# Shaping a minibinder for a Psychrosphaera DUF3293 protein

The target is a DUF3293 domain-containing protein from Psychrosphaera.

Target sequence: MSLESSELINLYSETVFCFTGEASEIPNPCAIITAYNPKSKLFSDKHNKTANDALEQDISEVYYLPVDGASIDKTHQEPSFMVQISKPAAVGLAEKYNQNAIYWLEGDDLHIVPVLMEGDEISIGSFQRRVQSNDY

Starting binder: MSVFEKVEKLVKEGKVEELFDVLMDLIDKGENEKLREALKIIAESDEDEELNFVIYVFYSKLEKNN

Here is the predicted structure of the unmutated complex.
């Protein structure tokens, strides 16, 4: 089942970002990308981890750090990477892994950048307001 | 049926999760040459190019194992 672009934008806009490790310097500007759930279709954890390992190998020569993109109630999580690469390179990686969109962070302004989904890049506001801890 | 016939059938039927399982099993068994052939079959059978990410993921696995 595929989602309409407006439904995907709502899902991406409601995502929070969780850091579980020791504080690291967040790259800025950066992309936030994942290989989880290609085309927003639910895959098993084993398959998603296999795909993310391949993505992590692709970005191994640049600065990156892990981040979880999650629903507010944290019942759904997608392990992701904040990656210090150009926006066109991040779009290329997202295309490679069949991803509907990426996030682009510049300053505190977070954008949704459609890749396979239709639509224009939009700002969704503050990244910092979407940062949460995993202490629930 | 052979693993190659199964791969071709799964590609044509669009059963991506089952295709992943078959390819993972080949990795788990160390069947690198069969995996290379399976990926070639996927590339040849995937007329809409919907499975390129599968090919990339498992070629990445082959490179890591070399």
């Amino acid at each position: 089942m595929s989602l309409e672009s407006s439904e995907l934008i709502n899902l991406y806009s409601e995502t929070v970002f969780c850091f579980t490790g020791e504080a690291s310097e967040i790259p800025n500007p950066c992309a936030i990308i994942t290989a989880y759930n290609p085309k927003s279709k639910l895959f098993s954890d084993k398959h998603n981890k296999t795909a993310n390992d391949a993505l992590e190998q692709d970005i191994s020569e640049v600065y990156y750090l892990p981040v979880d993109g999650a629903s507010i109630d944290k019942t759904h999580q997608e392990p992701s990477f904040m990656v210090q690469i150009s926006k066109p390179a991040a779009v290329g990686l997202a295309e490679k892994y069949n991803q509907n969109a990426i996030y682009w962070l510049e300053g505190d302004d977070l954008h949704i950048v459609p890749v396979l989904m239709e639509g224009d890049e939009i700002s969704i506001g503050s990244f910092q307001r979407r940062v949460q801890s995993n202490d629930y | 049926m052979s693993v190659f016939e199964k791969v071709e059938k799964l590609v044509k039927e669009g059963k991506v999760e089952e295709l992943f399982d078959v390819l993972m099993d080949l990795i788990d068994k160390g069947e690198n040459e069969k995996l290379r052939e399976a990926l070639k079959i996927i590339a040849e059978s995937d007329e809409d190019e919907e499975l390129n990410f599968v090919i990339y993921v498992f070629y990445s696995k082959l490179e890591k194992n070399n």

Nothing here was measured: the structures and the effects on binding are all computed predictions.

## The middle of helix 4

The first step, F53L+Y56F+K61L, brings a large predicted loss in binding. In the starting binder, F53 rests against target P38, F43, Y97 and N98, Y56 leans on target K96, and K61 grazes target T50 and D53. The variant has no reliable placement on the target, and the three effects cannot be separated.

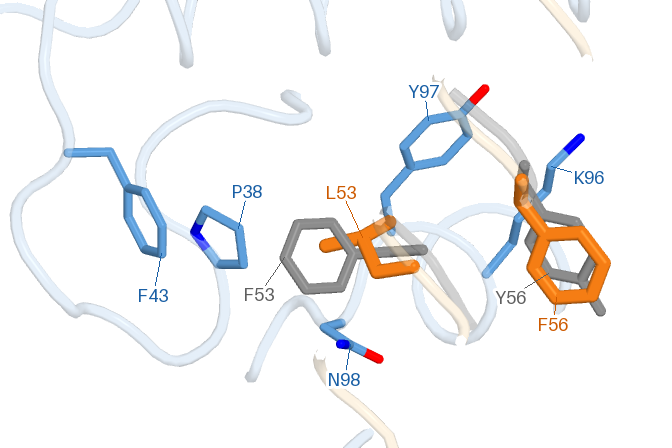
Binder replacements F53L+Y56F near target P38, F43, K96 and Y97, with old side chains gray, new ones orange and target residues blue. Here and below, any dashes link polar atoms that lie close in one sampled model; the text counts only contacts that most of the models share.

The F53M variant looks like a far worse binder than the starting design in the prediction. Methionine is hydrophobic but flexible, and no convincing complex forms. In this background, the flat ring may help seat the binder against target F43 and Y97.

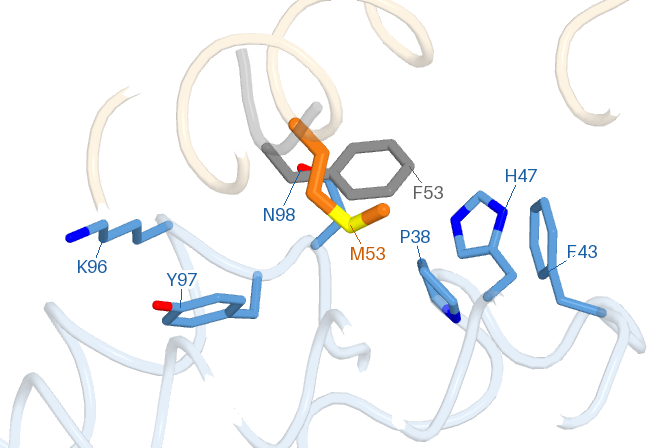
Binder F53M among target P38, F43, Y97 and N98.

Per the model, F53V probably lowers affinity. Valine may be too short to replace the ring's contacts, though the uncertain structure cannot explain why it costs less than methionine.

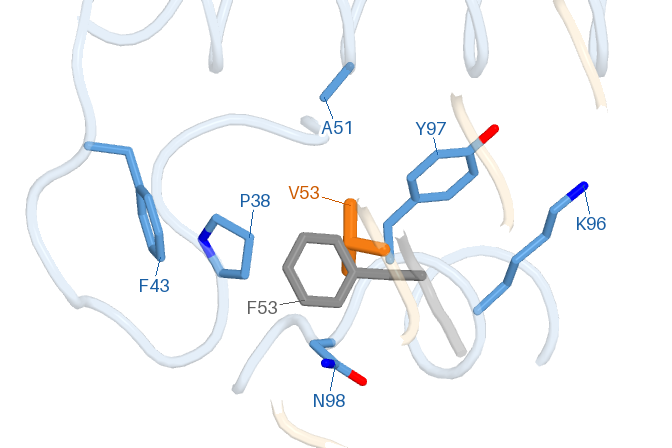
Binder F53V near target P38, F43, A51 and Y97.

With E50Y+F53E+V57M in place, predicted binding falls sharply. This step removes the binder's salt bridge to target K39, puts a charge into the ring's largely nonpolar site, and lengthens the side chain facing target A51 and A54. Any of these could be responsible.

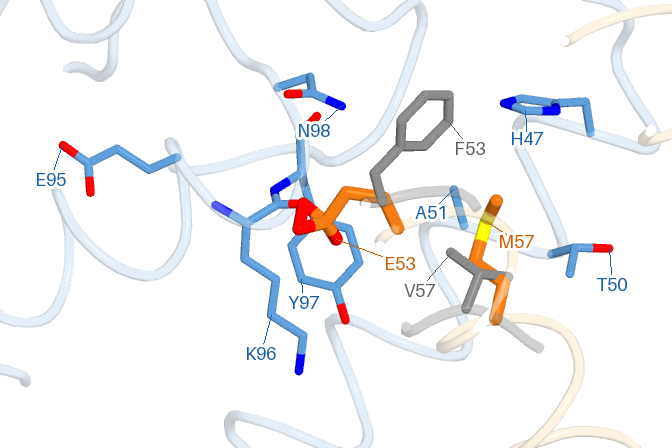
Binder F53E+V57M near target T50, A51, Y97 and N98.

## The acidic pair on helix 2

The E17Q+D21Q variant is modelled to bind far less tightly than the starting design, which remains the parent sequence. Both binder acids hydrogen bond to target H47, and E17 also to the backbone of target S44. Glutamine is polar but neutral, so charge or exact reach may matter here.

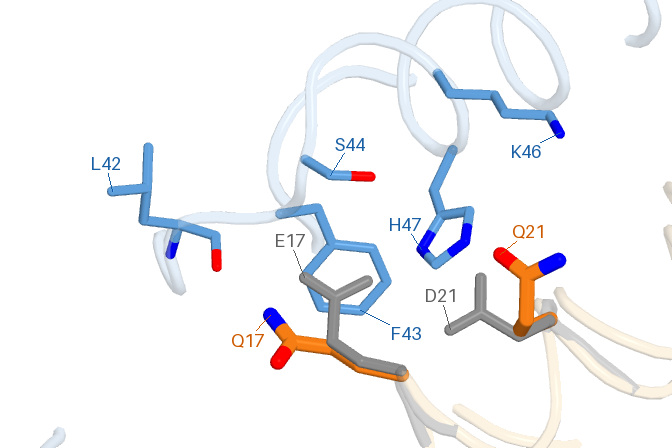
Binder E17Q+D21Q, overlaid on the parent pose, near target F43, S44, K46 and H47.

## The two ends of helix 4

For E49D+K61L, the predicted consequence is a gain in binding, and this becomes the parent sequence. Binder E49 has no lasting contact, whereas the shorter D49 forms a salt bridge with target K39 and a backbone hydrogen bond to target N98. Binder L61 settles against target D53 and A54, where lysine only skims the surface.

Elsewhere, binder Y56 gains a hydrogen bond to target D58 and contact with Y97, while binder V16 and E17 lose touch with target F43. The whole binder may shift a little, and neither replacement can take sole credit.

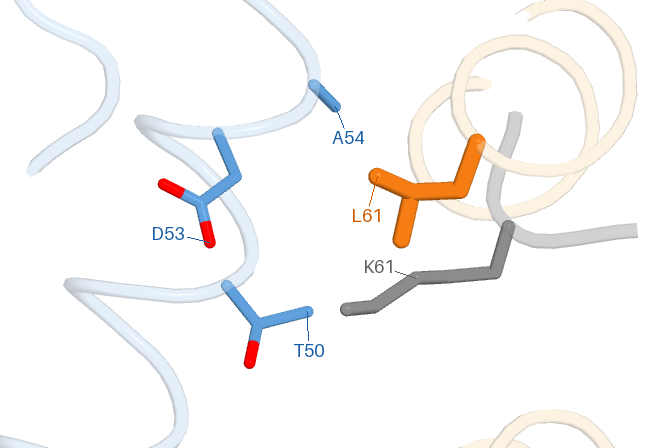
Binder K61L beside target T50, D53 and A54.

In the prediction, S60V looks like a far better binder than the parent sequence, and it is carried forward. Serine hydrogen bonds to target D58 and the backbone of A54. Valine gives up those bonds and nestles against target A54, Q57 and D58. Its branched hydrocarbon probably suits the alanine methyl and the carbon portions of the polar neighbours, whereas exposed hydrogen bonds must compete with water.

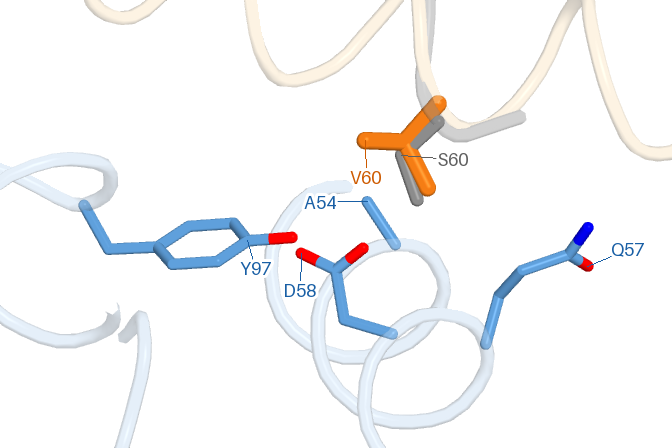
Binder S60V beside target A54, Q57 and D58.

## Around target F43 and Y97

The model suggests that V16I+F20M+F53M boosts affinity, and all three join the parent sequence. Binder I16 just brushes target F43. M20 keeps the old contact with target H47 but loses T50, while M53 keeps target P38, Y97 and N98 but loses F43 and A51. Meanwhile, binder E17 regains target F43 and hydrogen bonds to S44.

Removing the rings may let helix 2 settle closer to that target loop. F53M alone was very costly in the starting design, so its effect appears to depend on the surrounding sequence.

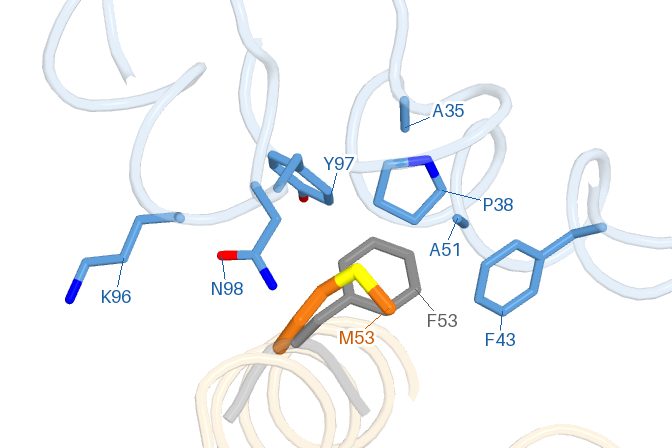
Binder F53M near target P38, F43, A51, Y97 and N98.

With E50K+Y56L+V57L, computed binding drops steeply. Binder E50 now pairs with target K41, so lysine would set like charges together. L56 cannot make tyrosine's hydrogen bond to target D58, and L57 may crowd target A51 and A54. No dependable complex emerges to distinguish these explanations.

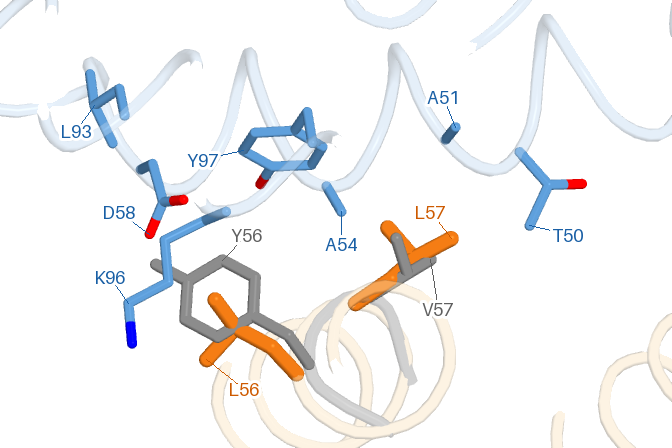
Binder Y56L+V57L, overlaid on the parent pose, near target A51, A54, D58 and Y97.

The E17L+Y56W variant is expected to bind much less tightly than the parent sequence. Leucine cannot supply the side-chain hydrogen bonds from binder E17 to target S44 and H47. Tryptophan stays aromatic, but it lacks the hydroxyl and may fit poorly among target D58, K96 and Y97.

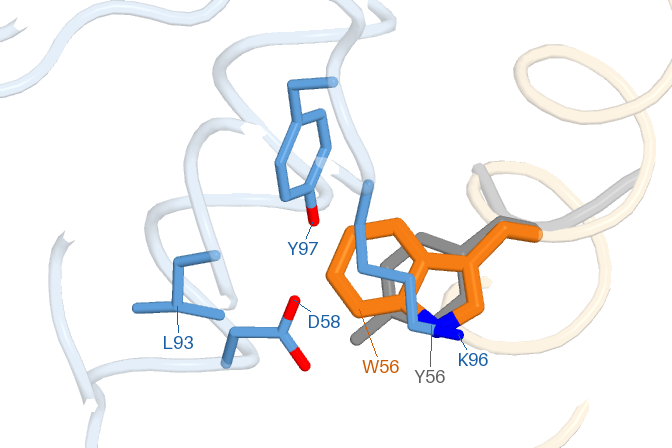
Binder Y56W, overlaid on the parent pose, near target D58, L93, K96 and Y97.

## Facing the target helix from K46 to D58

D28E makes no appreciable difference to predicted binding, and the parent sequence stays. Neither acid holds a steady contact with the target, which probably explains the tolerance. Binder V57 picks up target T50, without evident benefit.

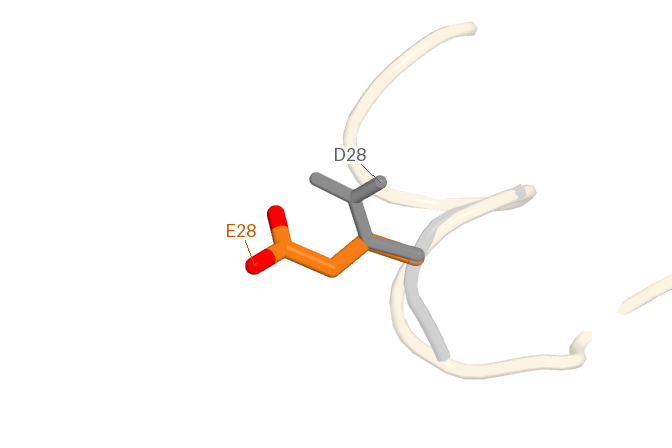
Binder D28E, with no target residue near enough to draw.

M20F+D21S+F58Y looks like a much worse binder in the model. In the parent sequence, M20 touches target H47, F58 touches target T50, and D21 both forms a salt bridge with target K46 and hydrogen bonds to H47. Serine's missing charge is a plausible cause, though the restored ring or added hydroxyl could contribute.

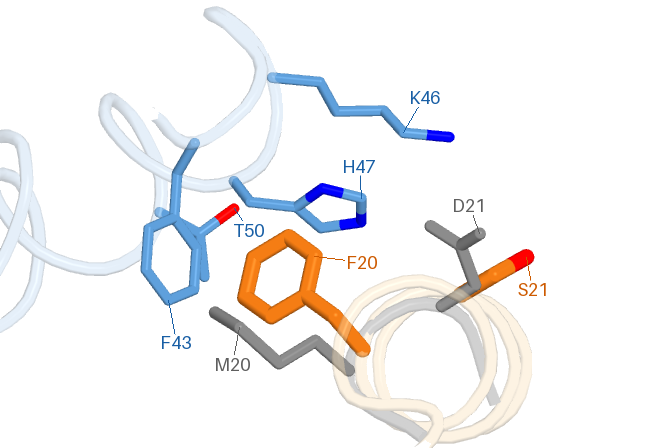
Binder M20F+D21S, overlaid on the parent pose, near target F43, K46, H47 and T50.

Per the model, E17L+E50N+Y56K probably lowers affinity a great deal. It removes the binder's carboxylate at target S44 and H47, its charge at target K41, and its ring against target K96 and Y97. The new lysine might also repel target K96, but no single cause is isolated.

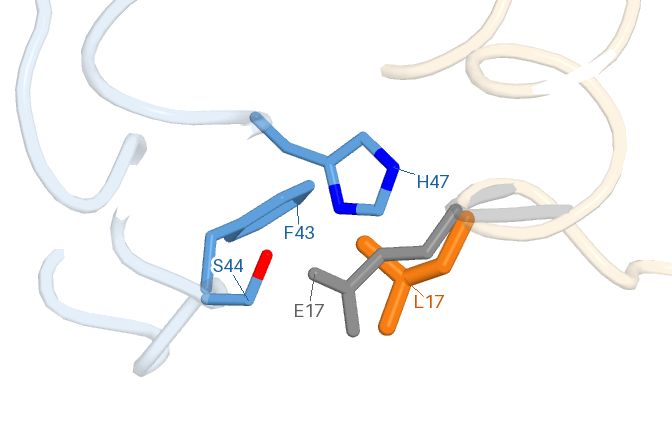
Binder E17L, overlaid on the parent pose, beside target F43, S44 and H47.

With M20H alone, predicted binding plunges and the binder's position becomes uncertain. Methionine and phenylalanine have each lain against target H47 in well-defined complexes. Histidine is more polar than either, suggesting that this spot prefers a hydrophobic side chain.

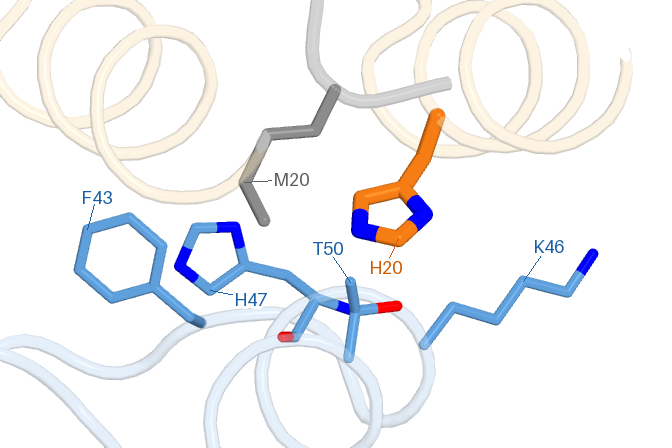
Binder M20H near target F43, K46, H47 and T50.

The V57E variant is computed to hold the target far less tightly than the parent sequence does. Valine covers target A51, A54 and Y97. Glutamate would probably have to shed water on this nonpolar patch, with no positive partner in return.

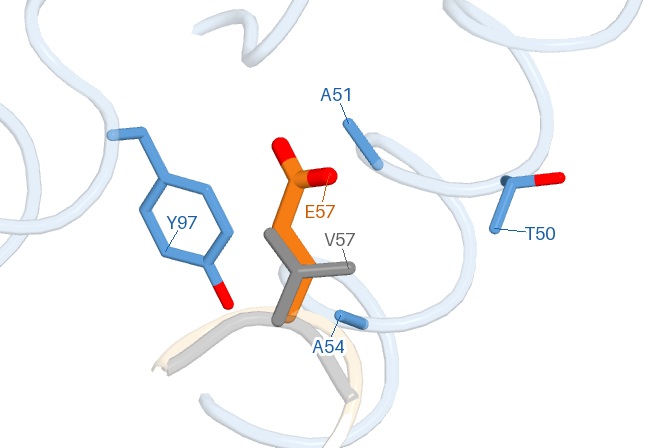
Binder V57E, overlaid on the parent pose, near target T50, A51, A54 and Y97.

## The target's lysines

For E50D, the predicted effect on binding is about nil, and the replacement is not kept. Glutamate pairs with target K41, while aspartate reaches both K39 and K41, and binder M20 gains target F43. However, binder D49 loses its bridge to target K39, so the charge pairing seems mostly to be redistributed.

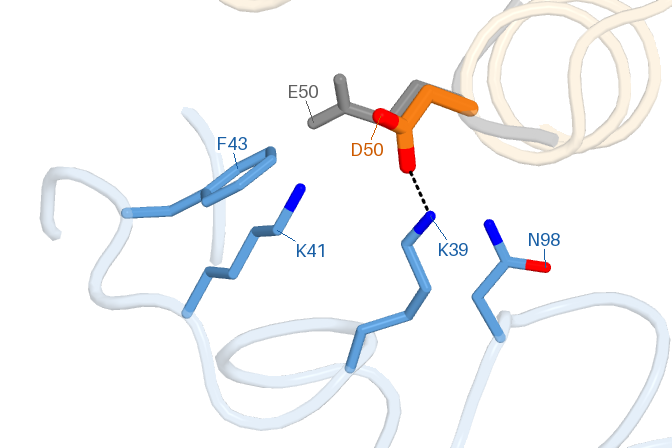
Binder E50D near target K39, K41, F43 and N98.

The modelled D21Q variant looks like a far poorer binder than the parent sequence. Glutamine could still hydrogen bond to target H47, but it is longer and cannot form aspartate's salt bridge with target K46. This single replacement points to charge, length or both.

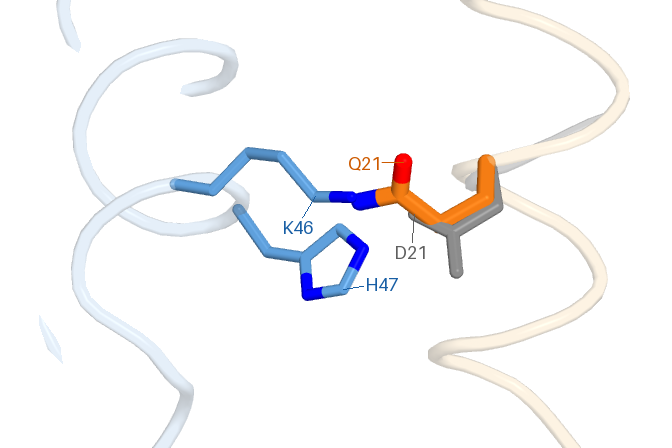
Binder D21Q, overlaid on the parent pose, beside target K46 and H47.

According to the model, D21E+E50Q+V60I probably cuts affinity severely, so the parent sequence stands. Binder E21 keeps its charge but may overreach target K46 and H47, Q50 cannot make the salt bridge to target K41, and I60 adds bulk against target A54, Q57 and D58. Each looks conservative, and their separate costs are unknown.

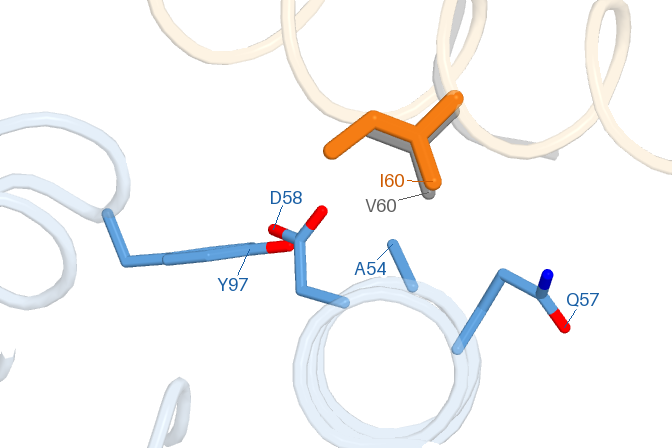
Binder V60I, overlaid on the parent pose, near target A54, Q57, D58 and Y97.

## What this target wants

The best design carries V16I+F20M+E49D+F53M+S60V+K61L and is predicted to bind far better than the start, with a well-defined interface.

Final binder: MSVFEKVEKLVKEGKIEELMDVLMDLIDKGENEKLREALKIIAESDEDDELNMVIYVFYVLLEKNN

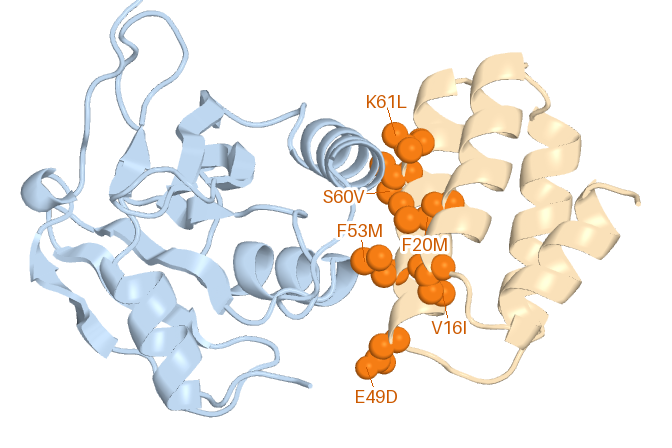
The final complex, with the target pale blue, the binder pale orange and side chains that differ from the start as orange spheres.

The predictions favor a hydrophobic face on binder helix 4, with V57, V60 and L61 surrounding target A54. Valine at 60 is the clearest single improvement. Nearby, binder Y56 offers a ring to target K96 and Y97 and a hydroxyl to target D58. Binder positions 20 and 53 suit sizeable nonpolar side chains, with methionine favored at both when introduced together with I16.

Around this face, the predictions favor acids on the binder: E17 for target S44 and H47, D21 for target K46 and H47, and D49 plus either acid at 50 for target K39 and K41.

They argue against a negative charge at binder position 57, histidine at 20, glutamine at 21, and replacing F53 alone in the starting sequence. Replacing E17 or Y56 also looks risky, although that evidence comes only from combined replacements.